# Exploring a minibinder for an LprI-domain protein

The target is the lysozyme inhibitor LprI N-terminal domain-containing protein from Hypericibacter terrae.

Target sequence: MLVAGLVGGMAAGARAGSSEHDQQYAAWRETYYGANVIEYCGFITDEVKDGFRRKVQFLRAWSGMPAAIEWRIRVWAAVRADYQYLDHSLGGHRTWCQTDGLSAVRSFLAFRQRDMAREAGATE

Starting binder sequence: DEERSEFLASFSDEELEYIKELLRTGDPNDPYVRMATAFIFRHPSLKRRLRESSSDPVVQRILRA

A model of the two together, with the target as the first chain:
């Protein structure tokens, strides 16, 4: 209830009054969290890695975030993934991988496809 | 796990300087400094690069083990 403002789906079309800076932070956190989950779950393929690298490159260009801030987010995302892994009961790791892990895989692959399409259009 | 080390721990020289400064000046009782140290120890290639690129005795002592 007190976190109802963090449920982005409640603000249709206006992500709960988020600034572009808040959106950039959220995108960075999700990207590194997803990468850590994928590593725990063993979902690493060349295509997923490529999508991740493309996403990081995009975020660096879009946000201009200082390296020190990006580093803090990378550390926090790794710790978050560790806590999620440790917090799940017997069998819960499989469910976590099939939800957060596969969601991250789909996100990186979708980003890769969009970025490849952008590249192809740019070389016209 | 070598792929894990390279996938998540690939850092530029500029990023390494920020990490070394955090270790040099950070409060060892600060939870963030402790978590950052644990992250570095999870990634041996990062730990080695930091150790090899610093002559600071504080950084060296933190990375000993």
């Amino acid at each position: 209830m007190l976190v109802a403002g963090l449920v982005g789906g409640m603000a249709a079309g206006a992500r709960a009054g988020s600034s572009e800076h808040d959106q950039q932070y959220a995108a960075w956190r999700e990207t590194y969290y997803g990468a850590n989950v994928i590593e725990y779950c063993g979902f690493i393929t060349d295509e997923v890695k490529d999508g991740f690298r493309r996403k990081v490159q995009f975020l660096r260009a879009w946000s201009g975030m200082p390296a020190a801030i990006e580093w803090r987010i990378r550390v926090w995302a790794a710790v978050r993934a560790d806590y999620q892994y440790l917090d799940h009961s017997l069998g819960g790791h499989r469910t976590w991988c099939q939800t957060d892990g596969l969601s991250a895989v789909r996100s990186f692959l979708a980003f890769r496809q969009r970025d490849m399409a952008r590249e192809a259009g740019a070389t016209e | 796990d070598e792929e894990r080390s390279e996938f998540l721990a690939s850092f530029s020289d500029e990023e390494l300087e920020y990490i070394k400064e955090l270790l040099r000046t950070g409060d060892p009782n600060d939870p963030y400094v402790r978590m950052a140290t644990a992250f570095i120890f999870r990634h041996p290639s990062l730990k080695r690069r930091l150790r090899e690129s610093s002559s600071d005795p504080v950084v060296q002592r933190i990375l000993r083990a």

All structures and binding effects described here are computed predictions, not laboratory measurements.

## Design 1

The starting binder has no reliable pose, so its contacts are unknown. What do Met35His and Phe39Tyr do in its third helix?

Predicted binding is stronger, and this design becomes the template for further mutations. His35 rests against target Trp76 and Val79, and Tyr39 against Trp71 and Ala78. These rings may anchor the helix on a hydrophobic patch.

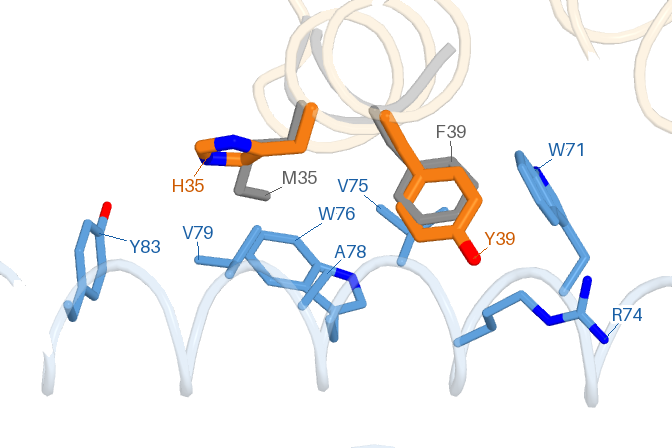
Met35His and Phe39Tyr near target Trp71, Trp76 and Val79, with old side chains gray, new ones orange and target residues blue. Only one of the repeated predictions is pictured each time, with dashes for its possible hydrogen bonds; the description keeps to bonds found in a majority of the models.

## Design 2

Binder Phe7 contacts target Ala35, Ile44, Lys49 and Phe52, while Tyr18 contacts Ala68 and Trp71. How does Phe7Val with Tyr18Trp fare?

The pair is predicted to diminish binding sharply, leaving no dependable pose. Valine may underfill its site, or tryptophan may crowd its own.

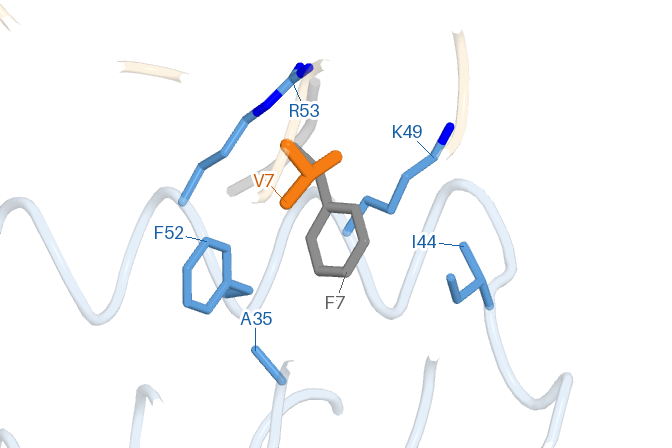
Phe7Val with target Ala35, Ile44, Lys49 and Phe52.

## Design 3

Binder Tyr39 lies against target Trp71 and Ala78. What follows from Tyr39Gln?

Predicted binding is much weaker, and the binder's placement becomes uncertain. Flexible, polar glutamine probably cannot replace a flat ring on this nonpolar surface.

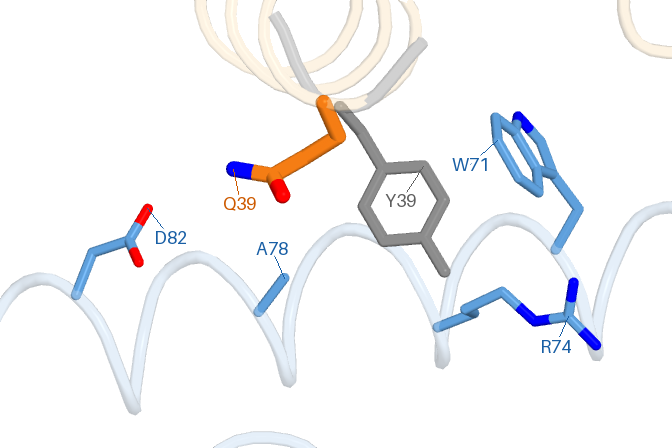
Tyr39Gln overlaid on the template's pose, near target Trp71 and Ala78.

## Design 4

Binder Leu8 touches target Ala35 and Glu39, and its backbone hydrogen-bonds to Arg74. Tyr18 meets Ala68 and Trp71, Ile19 meets Trp71, and binder Tyr32 meets Arg72, Val75 and Trp76. What do Leu8Trp, Tyr18Met, Ile19Leu and Tyr32Asn do together?

They are predicted to destabilize the complex greatly, and no reliable pose emerges. Losing two aromatic rings could matter, but no single mutation can be blamed.

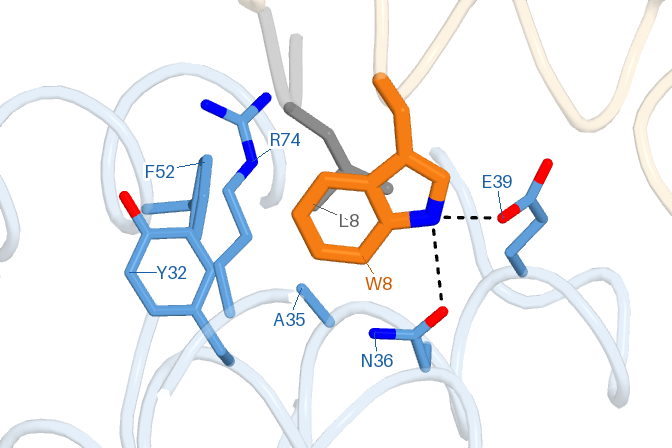
Leu8Trp with target Ala35, Glu39, Phe52 and Arg74.

## Design 5

Binder Tyr39 contacts target Trp71 and Ala78. What happens when Tyr39Phe removes its hydroxyl?

Predicted binding is about the same, and the template keeps tyrosine. Phenylalanine retains both contacts, while binder His43 gains a hydrogen bond to target Glu39. The hydroxyl seems dispensable, which points to Met35His as the main source of design 1's gain.

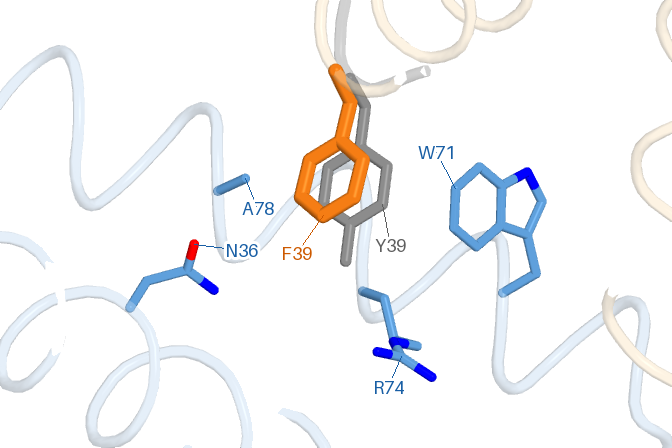
Tyr39Phe beside target Trp71 and Ala78.

## Design 6

Phe11, in a binder loop, leans on target Trp71 and Arg74. What is the effect of Phe11Tyr?

It is predicted to boost binding and joins the template. Tyr11 keeps only the Arg74 contact, but binder Phe7 reaches target Val48 and Glu15 reaches Trp71, while Glu14 eases away from Ala67. The benefit may come from this repacking nearby.

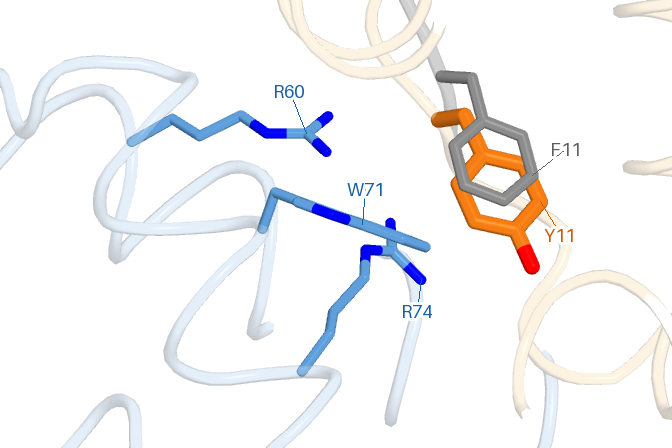
Phe11Tyr with target Arg60, Trp71 and Arg74.

## Design 7

Binder Glu15 forms salt bridges with target Arg60 and Arg74 and touches Trp71, but sits near the like-charged Glu70. How does Glu15Ser compare?

Predicted binding is far weaker. Serine only grazes target Ala67, and binder Ala36 loses Trp71, although Tyr39 gains a hydrogen bond to Arg74. The two salt bridges apparently outweigh any repulsion from Glu70.

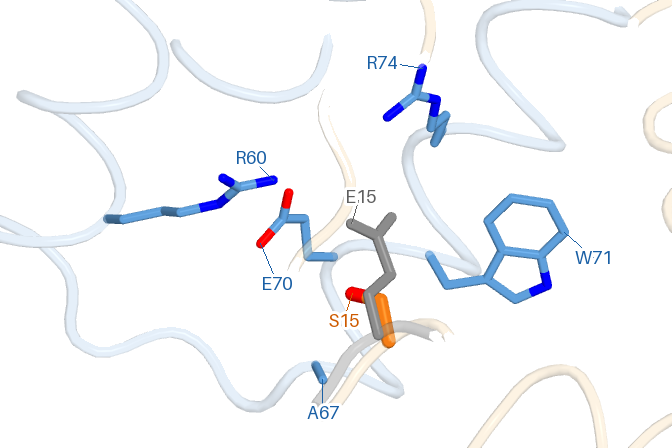
Glu15Ser with target Arg60, Glu70 and Arg74.

## Design 8

Binder Leu8 contacts target Ala35, Phe52 and, through its backbone, Arg74. Glu14 brushes Ala67, Ala36 touches Trp71, and Arg42 pairs with Asp82. What comes of Leu8Tyr, Glu14Gln, Ala36Ser and Arg42Tyr?

The set is predicted to diminish binding severely, with no trustworthy pose. Crowding at position 8 or loss of the Asp82 salt bridge could be responsible.

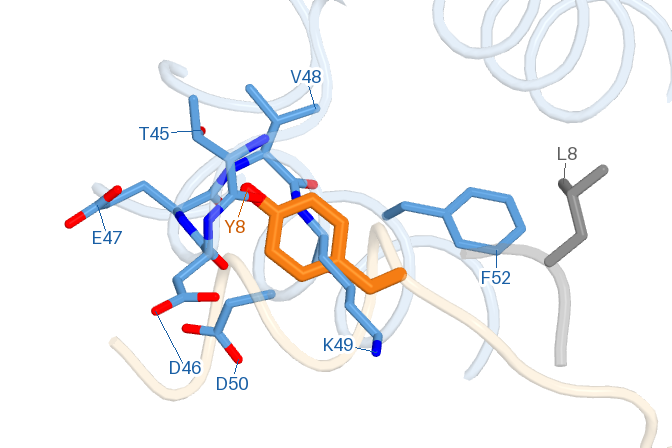
Leu8Tyr overlaid on the template's pose, near target Val48, Lys49 and Phe52.

## Design 9

The backbone of binder loop residue Ser10 hydrogen-bonds to target Arg60 and Arg74. What does Ser10Asn change?

The mutation is predicted to stabilize the complex and is carried forward. Asn10 keeps the backbone bond to Arg60, hydrogen-bonds to Arg74 and touches Phe52 and Arg53. Binder Phe7 adds a backbone bond to Arg53. The longer amide probably suits these arginine-rich surroundings.

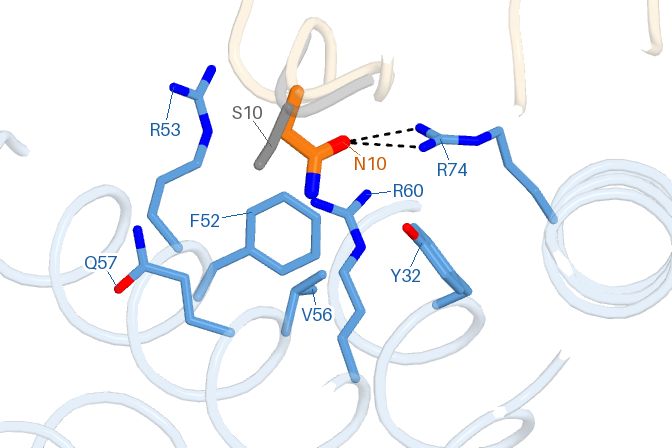
Ser10Asn among target Phe52, Arg53, Arg60 and Arg74.

## Design 10

Binder Tyr32 hydrogen-bonds to target Trp71 and rests on Arg72, Val75 and Trp76. How does Tyr32Phe fare?

Predicted binding is essentially unchanged, so the template stands. Phenylalanine touches all four residues, and binder Tyr39 reaches Val75. Extra packing may offset the lost hydrogen bond.

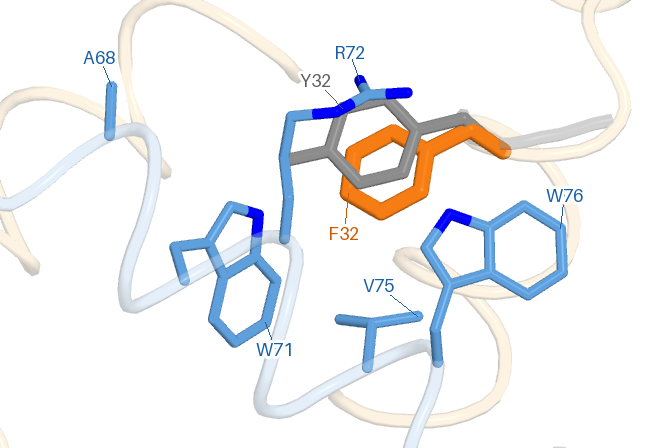
Tyr32Phe with target Trp71, Arg72, Val75 and Trp76.

## Design 11

Binder Phe7 contacts target Ala35, Ile38, Ile44, Val48, Lys49, Phe52 and Arg53. Tyr11 touches Arg74, Tyr32 spans Trp71, Arg72, Val75 and Trp76, and Ala36 touches Trp71. What results from Phe7Ile, Tyr11Val, Tyr32Phe and Ala36Ser?

Predicted binding is stronger, and all four enter the template. Ile7 keeps only target Lys49 and Phe52, Val11 touches Trp71 and Arg74, Phe32 covers the same patch, and Ser36 hydrogen-bonds to Trp71. Binder Glu6 gains a salt bridge to Lys49, while Asn10 loses Phe52 and Arg53. Smaller residues at 7 and 11 may let the binder settle differently, though the credit cannot be divided.

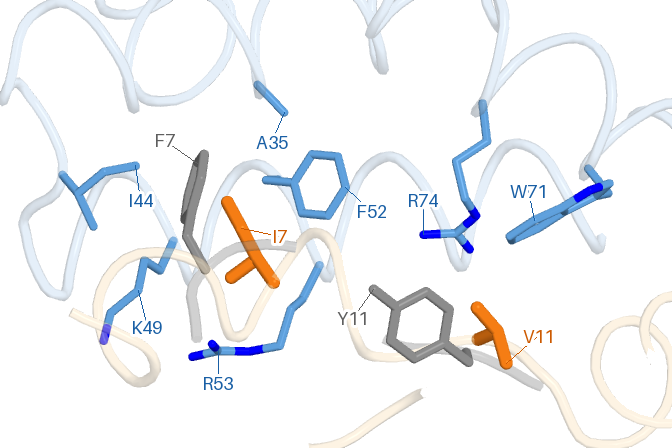
Phe7Ile and Tyr11Val with target Lys49, Phe52, Trp71 and Arg74.

## Design 12

Binder Glu15 pairs with target Arg60 and Arg74, and Tyr18 rests on Ala68 and Trp71. What do Glu15Asp and Tyr18Phe do?

They are predicted to destabilize the complex markedly. Phe18 keeps both contacts, but Asp15 loses both salt bridges while staying near target Glu70. The bridge from binder Glu6 to Lys49 also disappears. Aspartate is probably too short to reach the arginines.

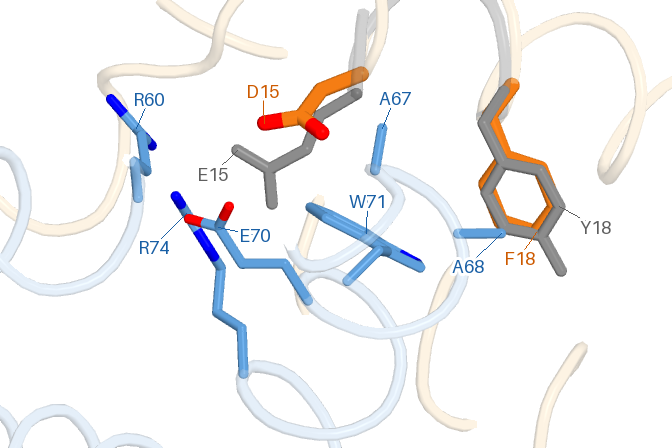
Glu15Asp and Tyr18Phe near target Arg60, Ala68, Trp71 and Arg74.

## Design 13

Binder Ile19 touches target Trp71, near Glu15 and its arginine partners. How does Glu15Asp with Ile19Val compare with the template?

Predicted binding is weaker. Val19 still touches target Trp71, but Asp15 again makes no salt bridge, and binder Val11 loses Trp71 and Arg74. The shortened acid is the likelier cause, although it is never tested alone.

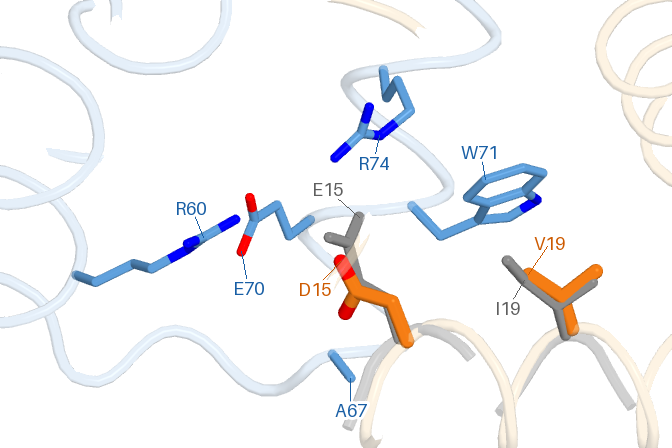
Glu15Asp and Ile19Val near target Arg60, Trp71 and Arg74.

## Design 14

Binder Phe32 lies on target Trp71, Arg72, Val75 and Trp76. What happens with Phe32Tyr?

Predicted binding holds roughly steady, and phenylalanine stays. Tyrosine gives up Trp76 but hydrogen-bonds to the backbone of Arg72. Either ring seems to serve here.

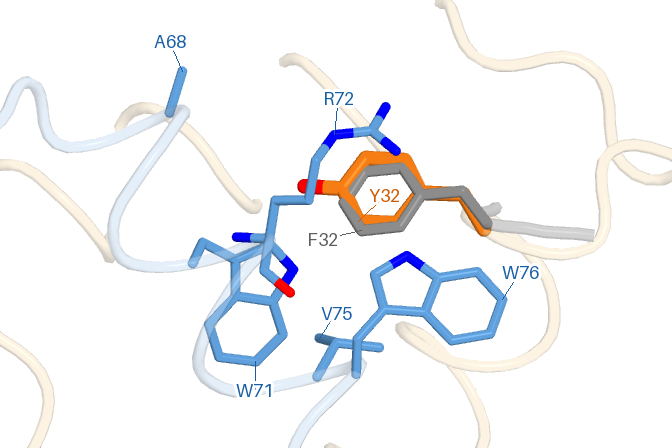
Phe32Tyr with target Trp71, Arg72, Val75 and Trp76.

## Design 15

Binder Tyr18 contacts target Ala68 and Trp71. What is the effect of Tyr18Arg?

There is little change in predicted binding, so tyrosine remains. Arginine leaves Trp71 and lies along Ala67 and Ala68, perhaps using its long hydrocarbon stem. An aromatic ring appears optional at this position.

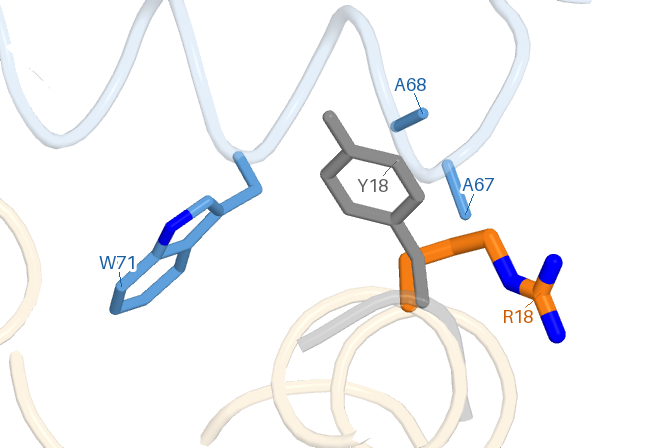
Tyr18Arg beside target Ala67, Ala68 and Trp71.

## Design 16

Binder Ser36 touches target Trp71 and hydrogen-bonds to it. What follows from Ser36Asp?

It is predicted to diminish binding. Aspartate keeps both interactions and adds a salt bridge to target Arg72, yet binder Phe32 loses Trp71, Arg72 and Val75. The new charge pair seems to cost more in neighboring packing than it contributes.

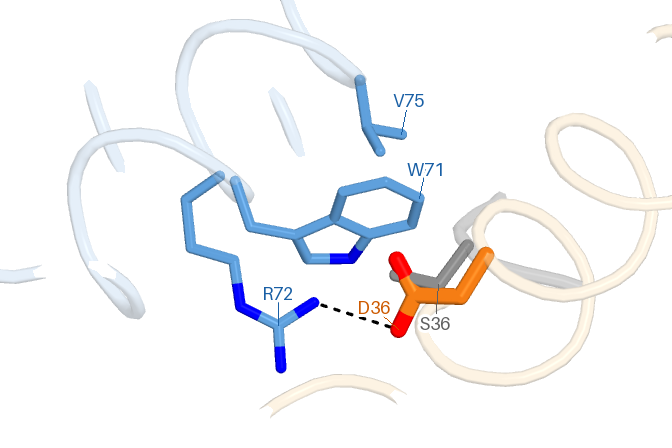
Ser36Asp with target Trp71, Arg72 and Val75.

## Design 17

Binder Glu14 only skims target Ala67. How does Glu14Asp fare?

Predicted binding is much the same, and the template is retained. Aspartate makes the same marginal contact, so length probably matters little at this edge of the interface.

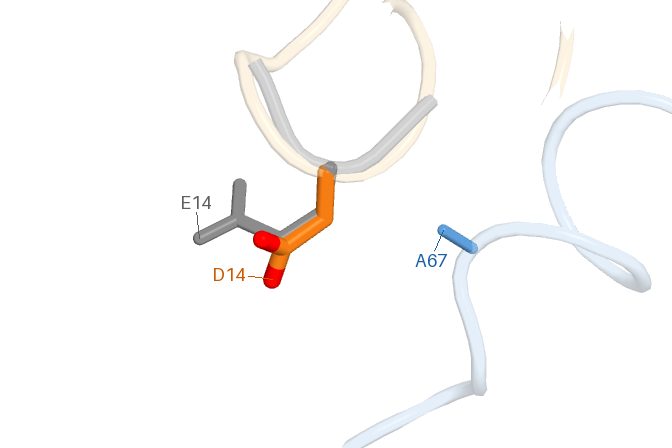
Glu14Asp near target Ala67.

## Design 18

Binder Glu15 bridges target Arg60 and Arg74 and lies against Ala67 and Glu70. What does Glu15Arg do?

Predicted binding is far weaker, and no reliable pose remains. Although arginine could in principle pair with Glu70, it forfeits both salt bridges and is probably repelled by the target's arginines.

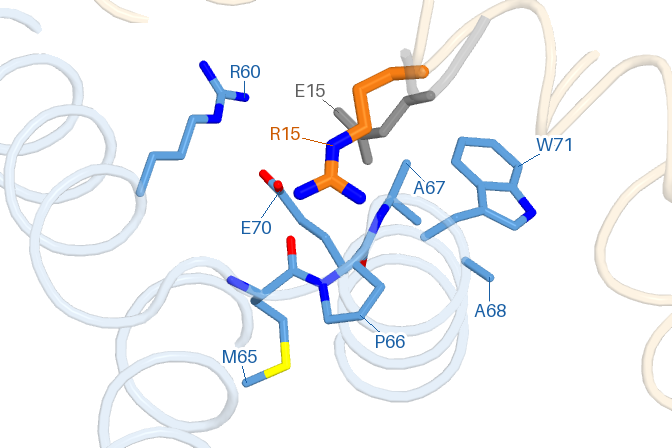
Glu15Arg overlaid on the template's pose, near target Arg60, Ala67 and Glu70.

## What the predictions favor

Design 11 is the best overall, with a confidently modelled interface and far stronger predicted binding than the start. It carries Phe7Ile, Ser10Asn, Phe11Val, Tyr32Phe, Met35His, Ala36Ser and Phe39Tyr.

Its sequence is: DEERSEILANVSDEELEYIKELLRTGDPNDPFVRHSTAYIFRHPSLKRRLRESSSDPVVQRILRA

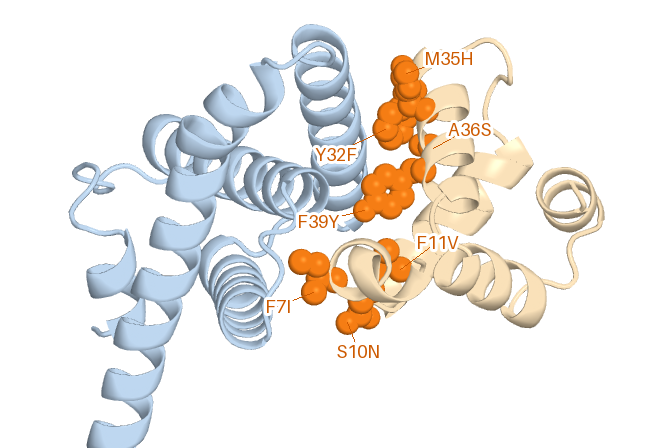
The final complex, with the target pale blue, the binder pale orange and side chains that differ from the start as orange spheres.

The predictions favor a binder that surrounds target Trp71, using positions 11, 18, 19, 32, 36, 39, 40 and 46. Phenylalanine or tyrosine suits 32 and 39, a small neutral residue suits 36, and His35 covers target Trp76 and Val79. Nonpolar residues at 7 and 8 extend the interface to target Phe52 and Ala35. Asparagine is favored over serine at 10, though its contacts vary, while 14 and 18 allow some latitude.

Among the charges, binder Glu15 has the clearest role, with the length and sign to reach target Arg60 and Arg74. Binder Glu6 and Arg42 add salt bridges to target Lys49 and Asp82. The models argue against shortening Glu15 or reversing its charge, against glutamine at 39 and against aspartate at 36. Large aromatics at 8 are also suspect, though they appear only alongside other mutations.